# An antibody Fv against a Gilvimarinus DUF3622 domain-containing protein

Target sequence: MATGKKFDYRVSESNGNWSAEITRRASARNTVTTKAQDGFASEAEAVQWAENELKTIIENVRARQDAKR

Starting Fv: VH: EVQLVESGGGLVQPGGSLRLSCAASGFNLSLGSMNWVRQAPGKGLEWVGEIGLSGGSDTTHYAESVKGRFTISRDDSKNSLYLQMNSLKTEDTAVYYCARLRGIFITPDGKTPNRPPWGQGTTVTVSS VL: DIVMTQTPLSLSVTPGQPASISCKSSQSLVDDDGIDFLNWVLQKPGQSPQRLIYEVSNRASGVPDRFSGSGSGTDFTLKISRVEAEDVGVYYCMQYFDLYTFGQGTKLEIK

The site lay mainly on the target's β-strands. CDR-H3 of the antibody's heavy chain (HC) paired backbone to backbone with target T34, A36 and D38, while CDR-L1 of the light chain (LC) faced the basic target residues K6 and R24.

Antibody residues are marked HC or LC and numbered sequentially along each chain. Structures and outcomes alike were computed rather than measured, with each substitution's effect inferred from the predicted interface. The starting Fv served as the working design, which was replaced only when a mutant outranked it.

## HC L53→F and HC G55→P

In CDR-H2, HC L53 grazed target T31 and V32, and HC G55 grazed target R29 and T31. As modeled, the substitutions appeared to leave binding about the same. HC F53 lay against target R10 and hydrogen-bonded to it through the backbone, and HC P55 brushed it, without evident net benefit.

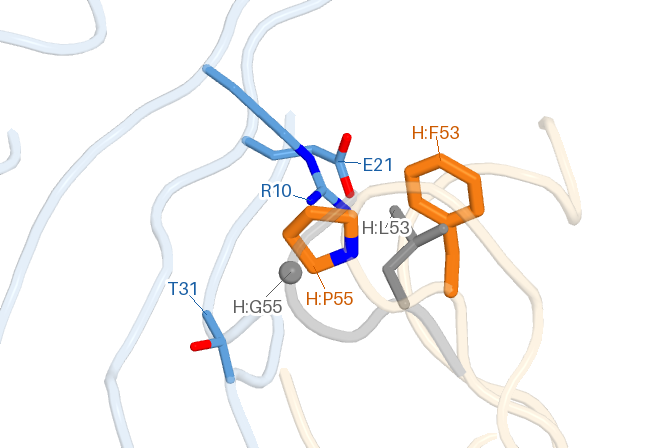
HC L53→F and HC G55→P, with old side chains gray, new ones orange, and target R10, E21 and T31 blue. Only one of the repeated predictions is pictured each time, with dashes for its possible hydrogen bonds; the text counts only contacts that most of the models share.

## HC L31→F and LC D32→P

HC L31, in CDR-H1, nestled against target S19, E21, A36 and D38, while LC D32 skimmed target K6 and Q65. Predicted binding was diminished by this pair. No reliable pose emerged, so the phenyl ring's bulk and proline's backbone constraint remained only possible causes.

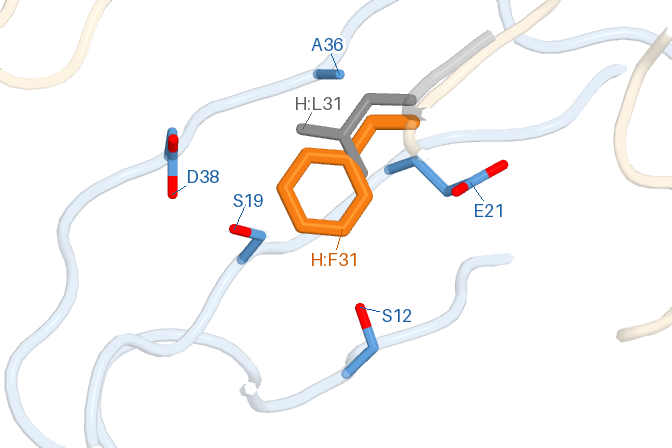
HC L31→F with target S12, S19, E21, A36 and D38.

## HC I104→L and LC F37→V

HC I104 paired with the backbone of target T34 and A36 and touched K35; LC F37 rested on target R24. Against the working design, this mutant ranked lower for predicted binding. Leucine kept isoleucine's contacts, but valine scarcely reached R24. The pose shifted, and CDR-H3 lost contacts with target T33 and D38. Losing the aromatic ring was a plausible cause, though not isolated.

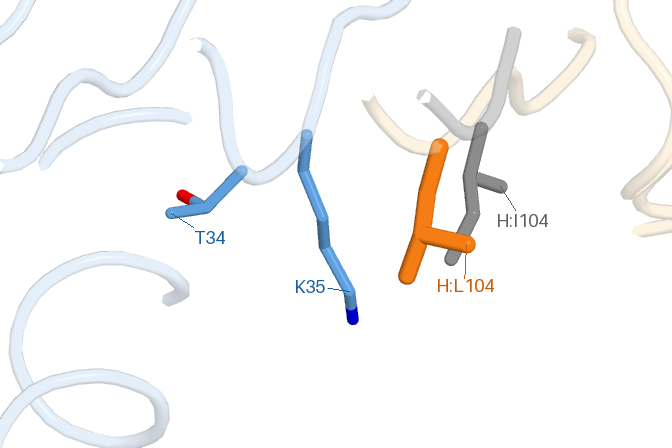
HC I104→L with target T34 and K35.

## HC I106→L and LC D33→N

HC I106 paired with the backbone of target A36 and D38 and touched Q37; LC D33 formed a salt bridge with target K6 and touched V61. Modeled together, the substitutions appeared to change binding little. The D38 bond and K6 bridge disappeared, perhaps offset by leucine reaching target K35 and asparagine reaching target F7.

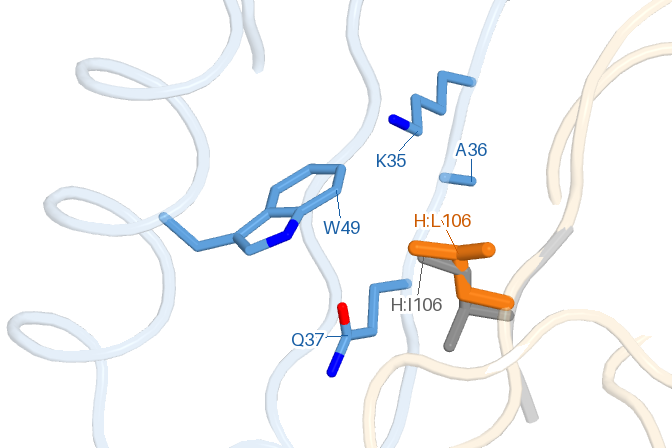
HC I106→L with target K35, A36, Q37 and W49.

## HC N28→D and HC P108→R

HC N28 lightly touched target S19 and D38, and HC P108, in CDR-H3, sat against target D38 and G39. Computed binding was weakened by these substitutions. The pose was uncertain, but an acid near D38 or the loss of proline's rigidity could have been responsible.

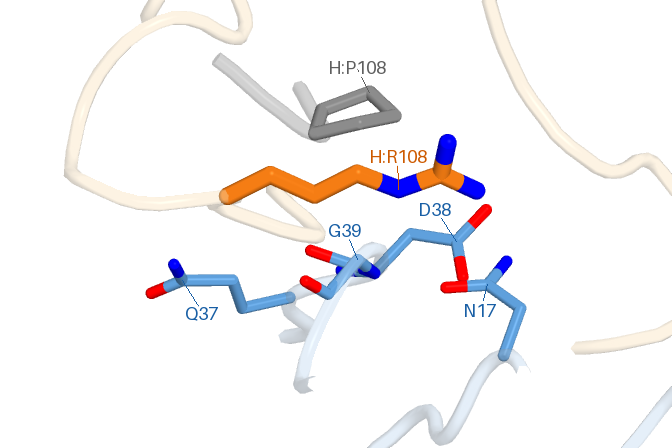
HC P108→R, overlaid on the working design's pose, with target Q37, D38 and G39.

## HC G52→K

HC G52, in CDR-H2, had no persistent contact with the target. The mutant ranked higher for predicted binding and became the working design. Lysine hydrogen-bonded to target N30, and neighboring HC L53 gained a backbone hydrogen bond to target R10. The gain belonged to this substitution alone, probably because a long polar side chain spanned a gap that glycine could not.

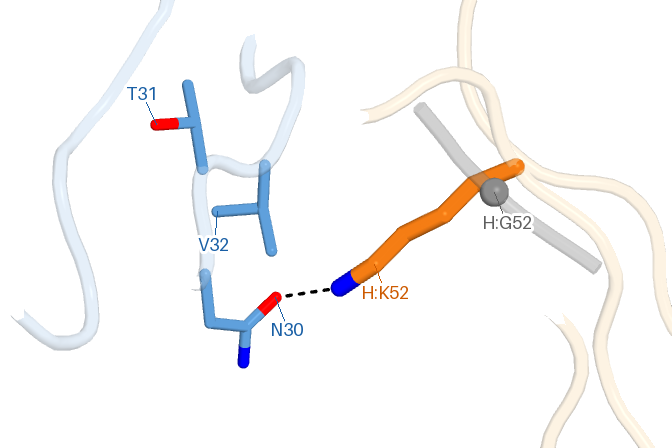
HC G52→K with target N30, T31 and V32.

## HC L31→D and LC N58→G

HC L31 lay against target S19, E21 and D38, whereas LC N58, in CDR-L2, made no lasting contact. In the model, the pair appeared to impair binding severely. No dependable pose was found, although repulsion between the new aspartate and the acidic E21 and D38 was a reasonable inference.

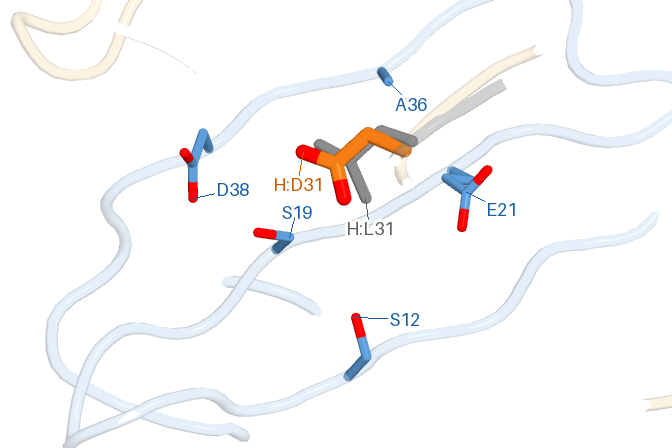
HC L31→D, overlaid on the working design's pose, with target S19, E21, A36 and D38.

## HC G32→R and LC D32→W

HC G32 made a backbone hydrogen bond to target E21, and LC D32 now formed a salt bridge with target K6. Predicted binding was greatly diminished by these changes. The mutant could not be placed reliably. Arginine may have crowded the space around E21, and tryptophan lacked the charge to pair with K6.

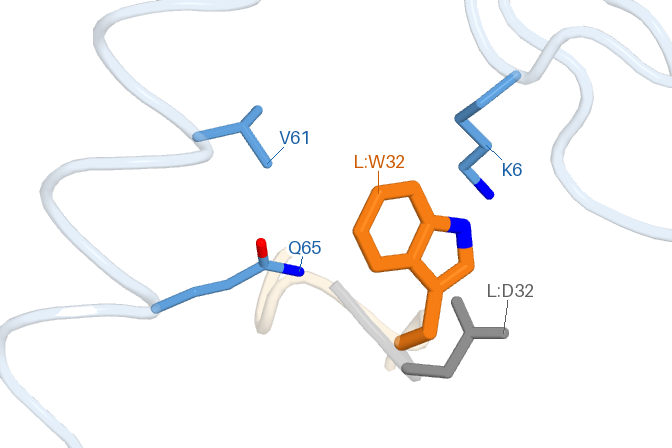
LC D32→W with target K6, V61 and Q65.

## HC S54→Y and HC I106→L

HC S54 skirted target R29, N30 and T31, while HC I106 held the target strand from A36 to D38. The mutant ranked about level with the working design for predicted binding. Tyrosine settled against T31, and leucine again traded the D38 backbone bond for contact with target K35, apparently an even exchange.

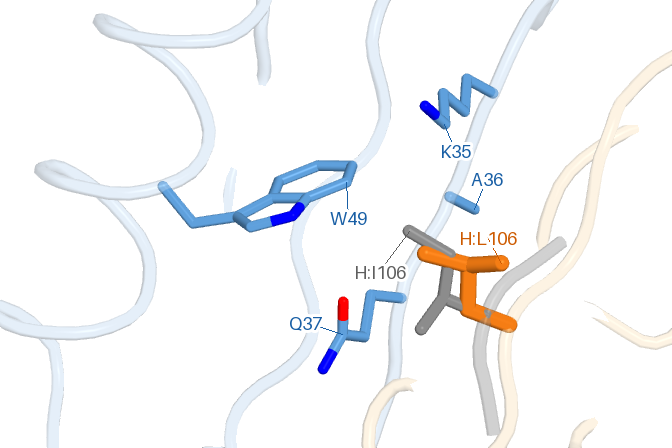
HC I106→L with target K35, A36, Q37 and W49.

## HC G103→L and LC E55→Q

HC G103, in CDR-H3, brushed target T33 and T34; LC E55, in CDR-L2, brushed target R64. When modeled, the substitutions appeared to impair binding. Neither new residue kept a stable contact, and the pose moved, separating HC I104 from target T34 and K35 and breaking the HC K52 bond to target N30. Glycine may have allowed the loop shape needed for strand pairing, but its role was not isolated.

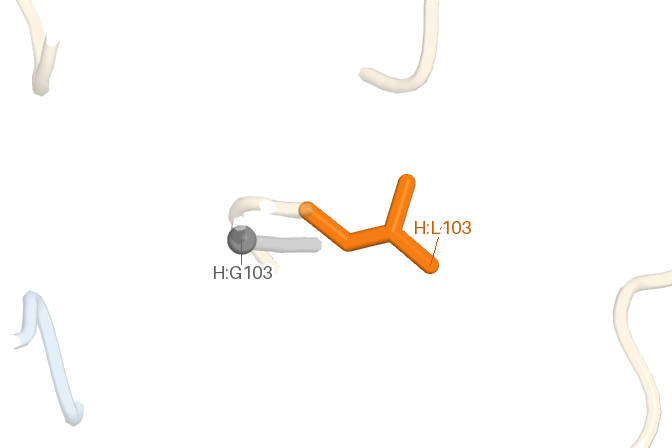
HC G103→L, with the working design overlaid on the mutant's pose.

## HC R102→H and LC I35→F

HC R102, in CDR-H3, leaned on target V32, and LC I35, in CDR-L1, just reached target F7 and R64. Predicted binding was enhanced by the pair, and both were carried forward. Histidine kept the V32 contact, while phenylalanine lay against target R24. Elsewhere, the LC gained contacts with target A26, R29 and N30. Aromatic rings associate favorably with arginine, which offered one explanation, though either substitution could have contributed.

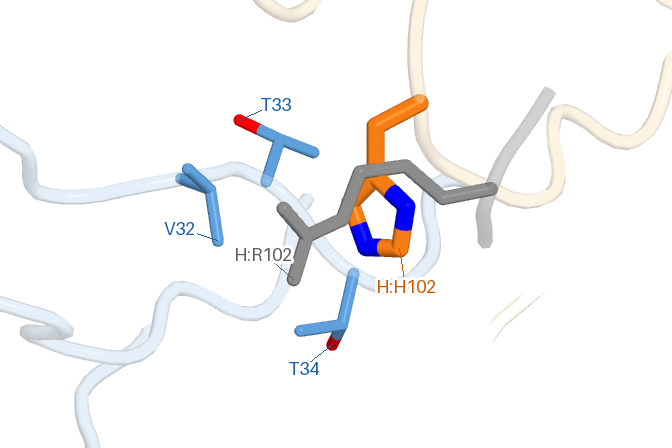
HC R102→H with target V32, T33 and T34.

## HC I106→Q and LC G34→D

HC I106 still paired with target A36 and D38 and touched Q37; LC G34 made a backbone hydrogen bond to target R64. This mutant and the working design ranked about equally for predicted binding. Glutamine preserved isoleucine's contacts, suggesting that the backbone mattered most there. Aspartate exchanged the R64 bond for a salt bridge with target K68.

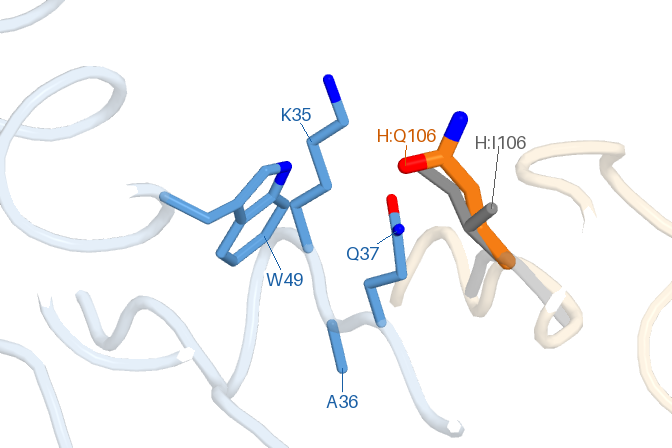
HC I106→Q with target K35, A36, Q37 and W49.

## LC D33→V and LC F37→Y

LC D33 now formed salt bridges with target K6 and R24 and contacted helical V61, R64 and Q65. LC F37 covered target R24 and A26. As modeled, the substitutions appeared to enhance binding, and both entered the working design.

Valine touched only K6, whereas tyrosine kept the ring's contacts, hydrogen-bonded to R24 and reached target V32. LC F35 settled onto target F7 and V61, and LC E55 replaced LC D31 in pairing with R24. Closer packing and the added hydroxyl may together have outweighed the lost salt bridges.

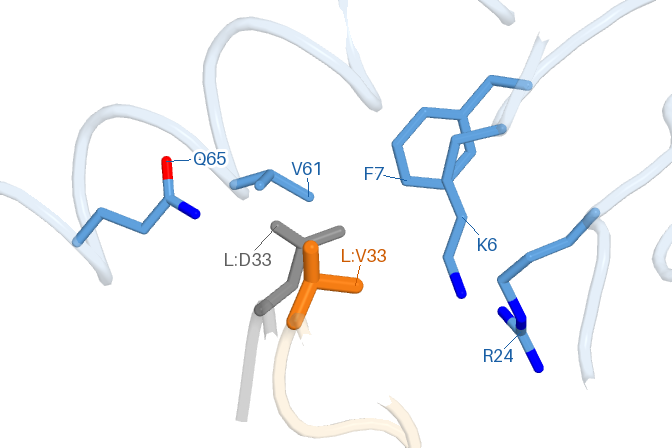
LC D33→V with target K6, F7, R24, V61 and Q65.

## LC V33→D and LC F35→K

LC V33 touched target K6, and LC F35 fitted among target F7, R24 and V61. Predicted binding was reduced by this combination. The restored aspartate paired with R24, but lysine placed a positive charge beside that arginine, which lost its salt bridge to LC E55 and its packing with LC Y37. Repulsion and loss of the ring probably contributed, though the reversion could also have mattered.

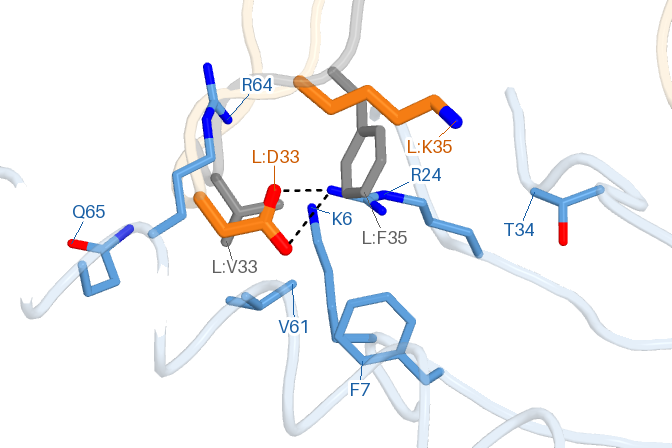
LC V33→D and LC F35→K with target K6, F7, R24 and V61.

## HC S30→T and LC Y37→I

HC S30, in CDR-H1, grazed target R10; LC Y37 hydrogen-bonded to target R24 and lay across R24, A26 and V32. Compared with the working design, the mutant ranked lower for predicted binding. Threonine gained a backbone hydrogen bond to R10, but isoleucine hardly reached R24 or A26. As with valine earlier, a branched aliphatic side chain seemed a poor replacement for the ring.

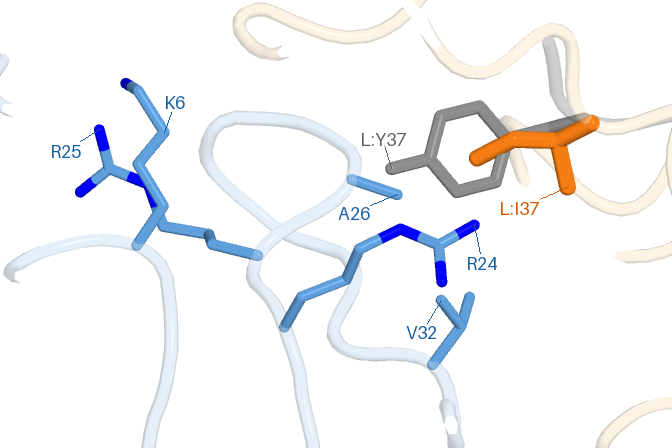
LC Y37→I with target R24, A26 and V32.

## The resulting design

The best design carried HC G52→K, HC R102→H, LC D33→V, LC I35→F and LC F37→Y. It ranked far above the starting Fv for predicted binding, and its interface was modeled with confidence.

Final Fv: VH: EVQLVESGGGLVQPGGSLRLSCAASGFNLSLGSMNWVRQAPGKGLEWVGEIKLSGGSDTTHYAESVKGRFTISRDDSKNSLYLQMNSLKTEDTAVYYCARLHGIFITPDGKTPNRPPWGQGTTVTVSS VL: DIVMTQTPLSLSVTPGQPASISCKSSQSLVDDVGFDYLNWVLQKPGQSPQRLIYEVSNRASGVPDRFSGSGSGTDFTLKISRVEAEDVGVYYCMQYFDLYTFGQGTKLEIK

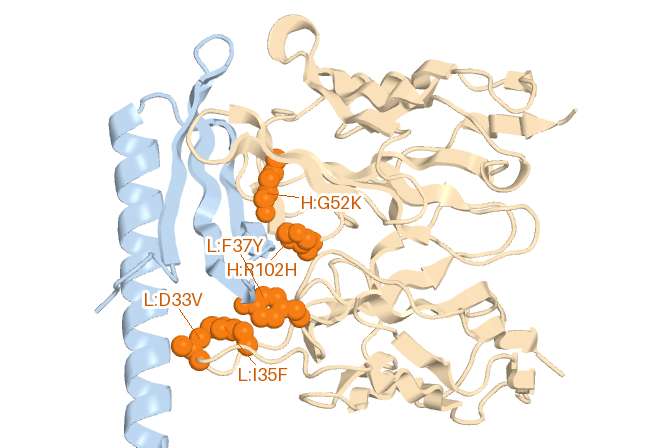
The final complex, with the target pale blue, the Fv pale orange and the substituted side chains as orange spheres.

## What the predictions favored

The favored interface joined HC I104 and HC I106 by their backbones to the target strand from T34 to D38, supported by HC F105 and HC P108. HC position 106 tolerated leucine or glutamine. Nearby, the predictions favored a medium-sized hydrophobic residue at HC 31, a long hydrogen-bond donor at HC 52, and histidine at HC 102 against target V32. In the final model, HC K52 bonded to the backbone of target T31.

Around target R24, they favored aromatic rings at LC 35 and 37, the latter a hydrogen-bonding tyrosine. Acidic LC D31 and D32 met target K6, and LC E55 met R24, while LC 33 needed no charge.

Changes to avoid were bulk or negative charge at HC 31, large residues replacing HC G32 or HC G103, arginine replacing HC P108, loss of the acid at LC 32, lysine at LC 35, and aliphatic residues at LC 37. Each was tested alongside another substitution, so these cautions remained inferences.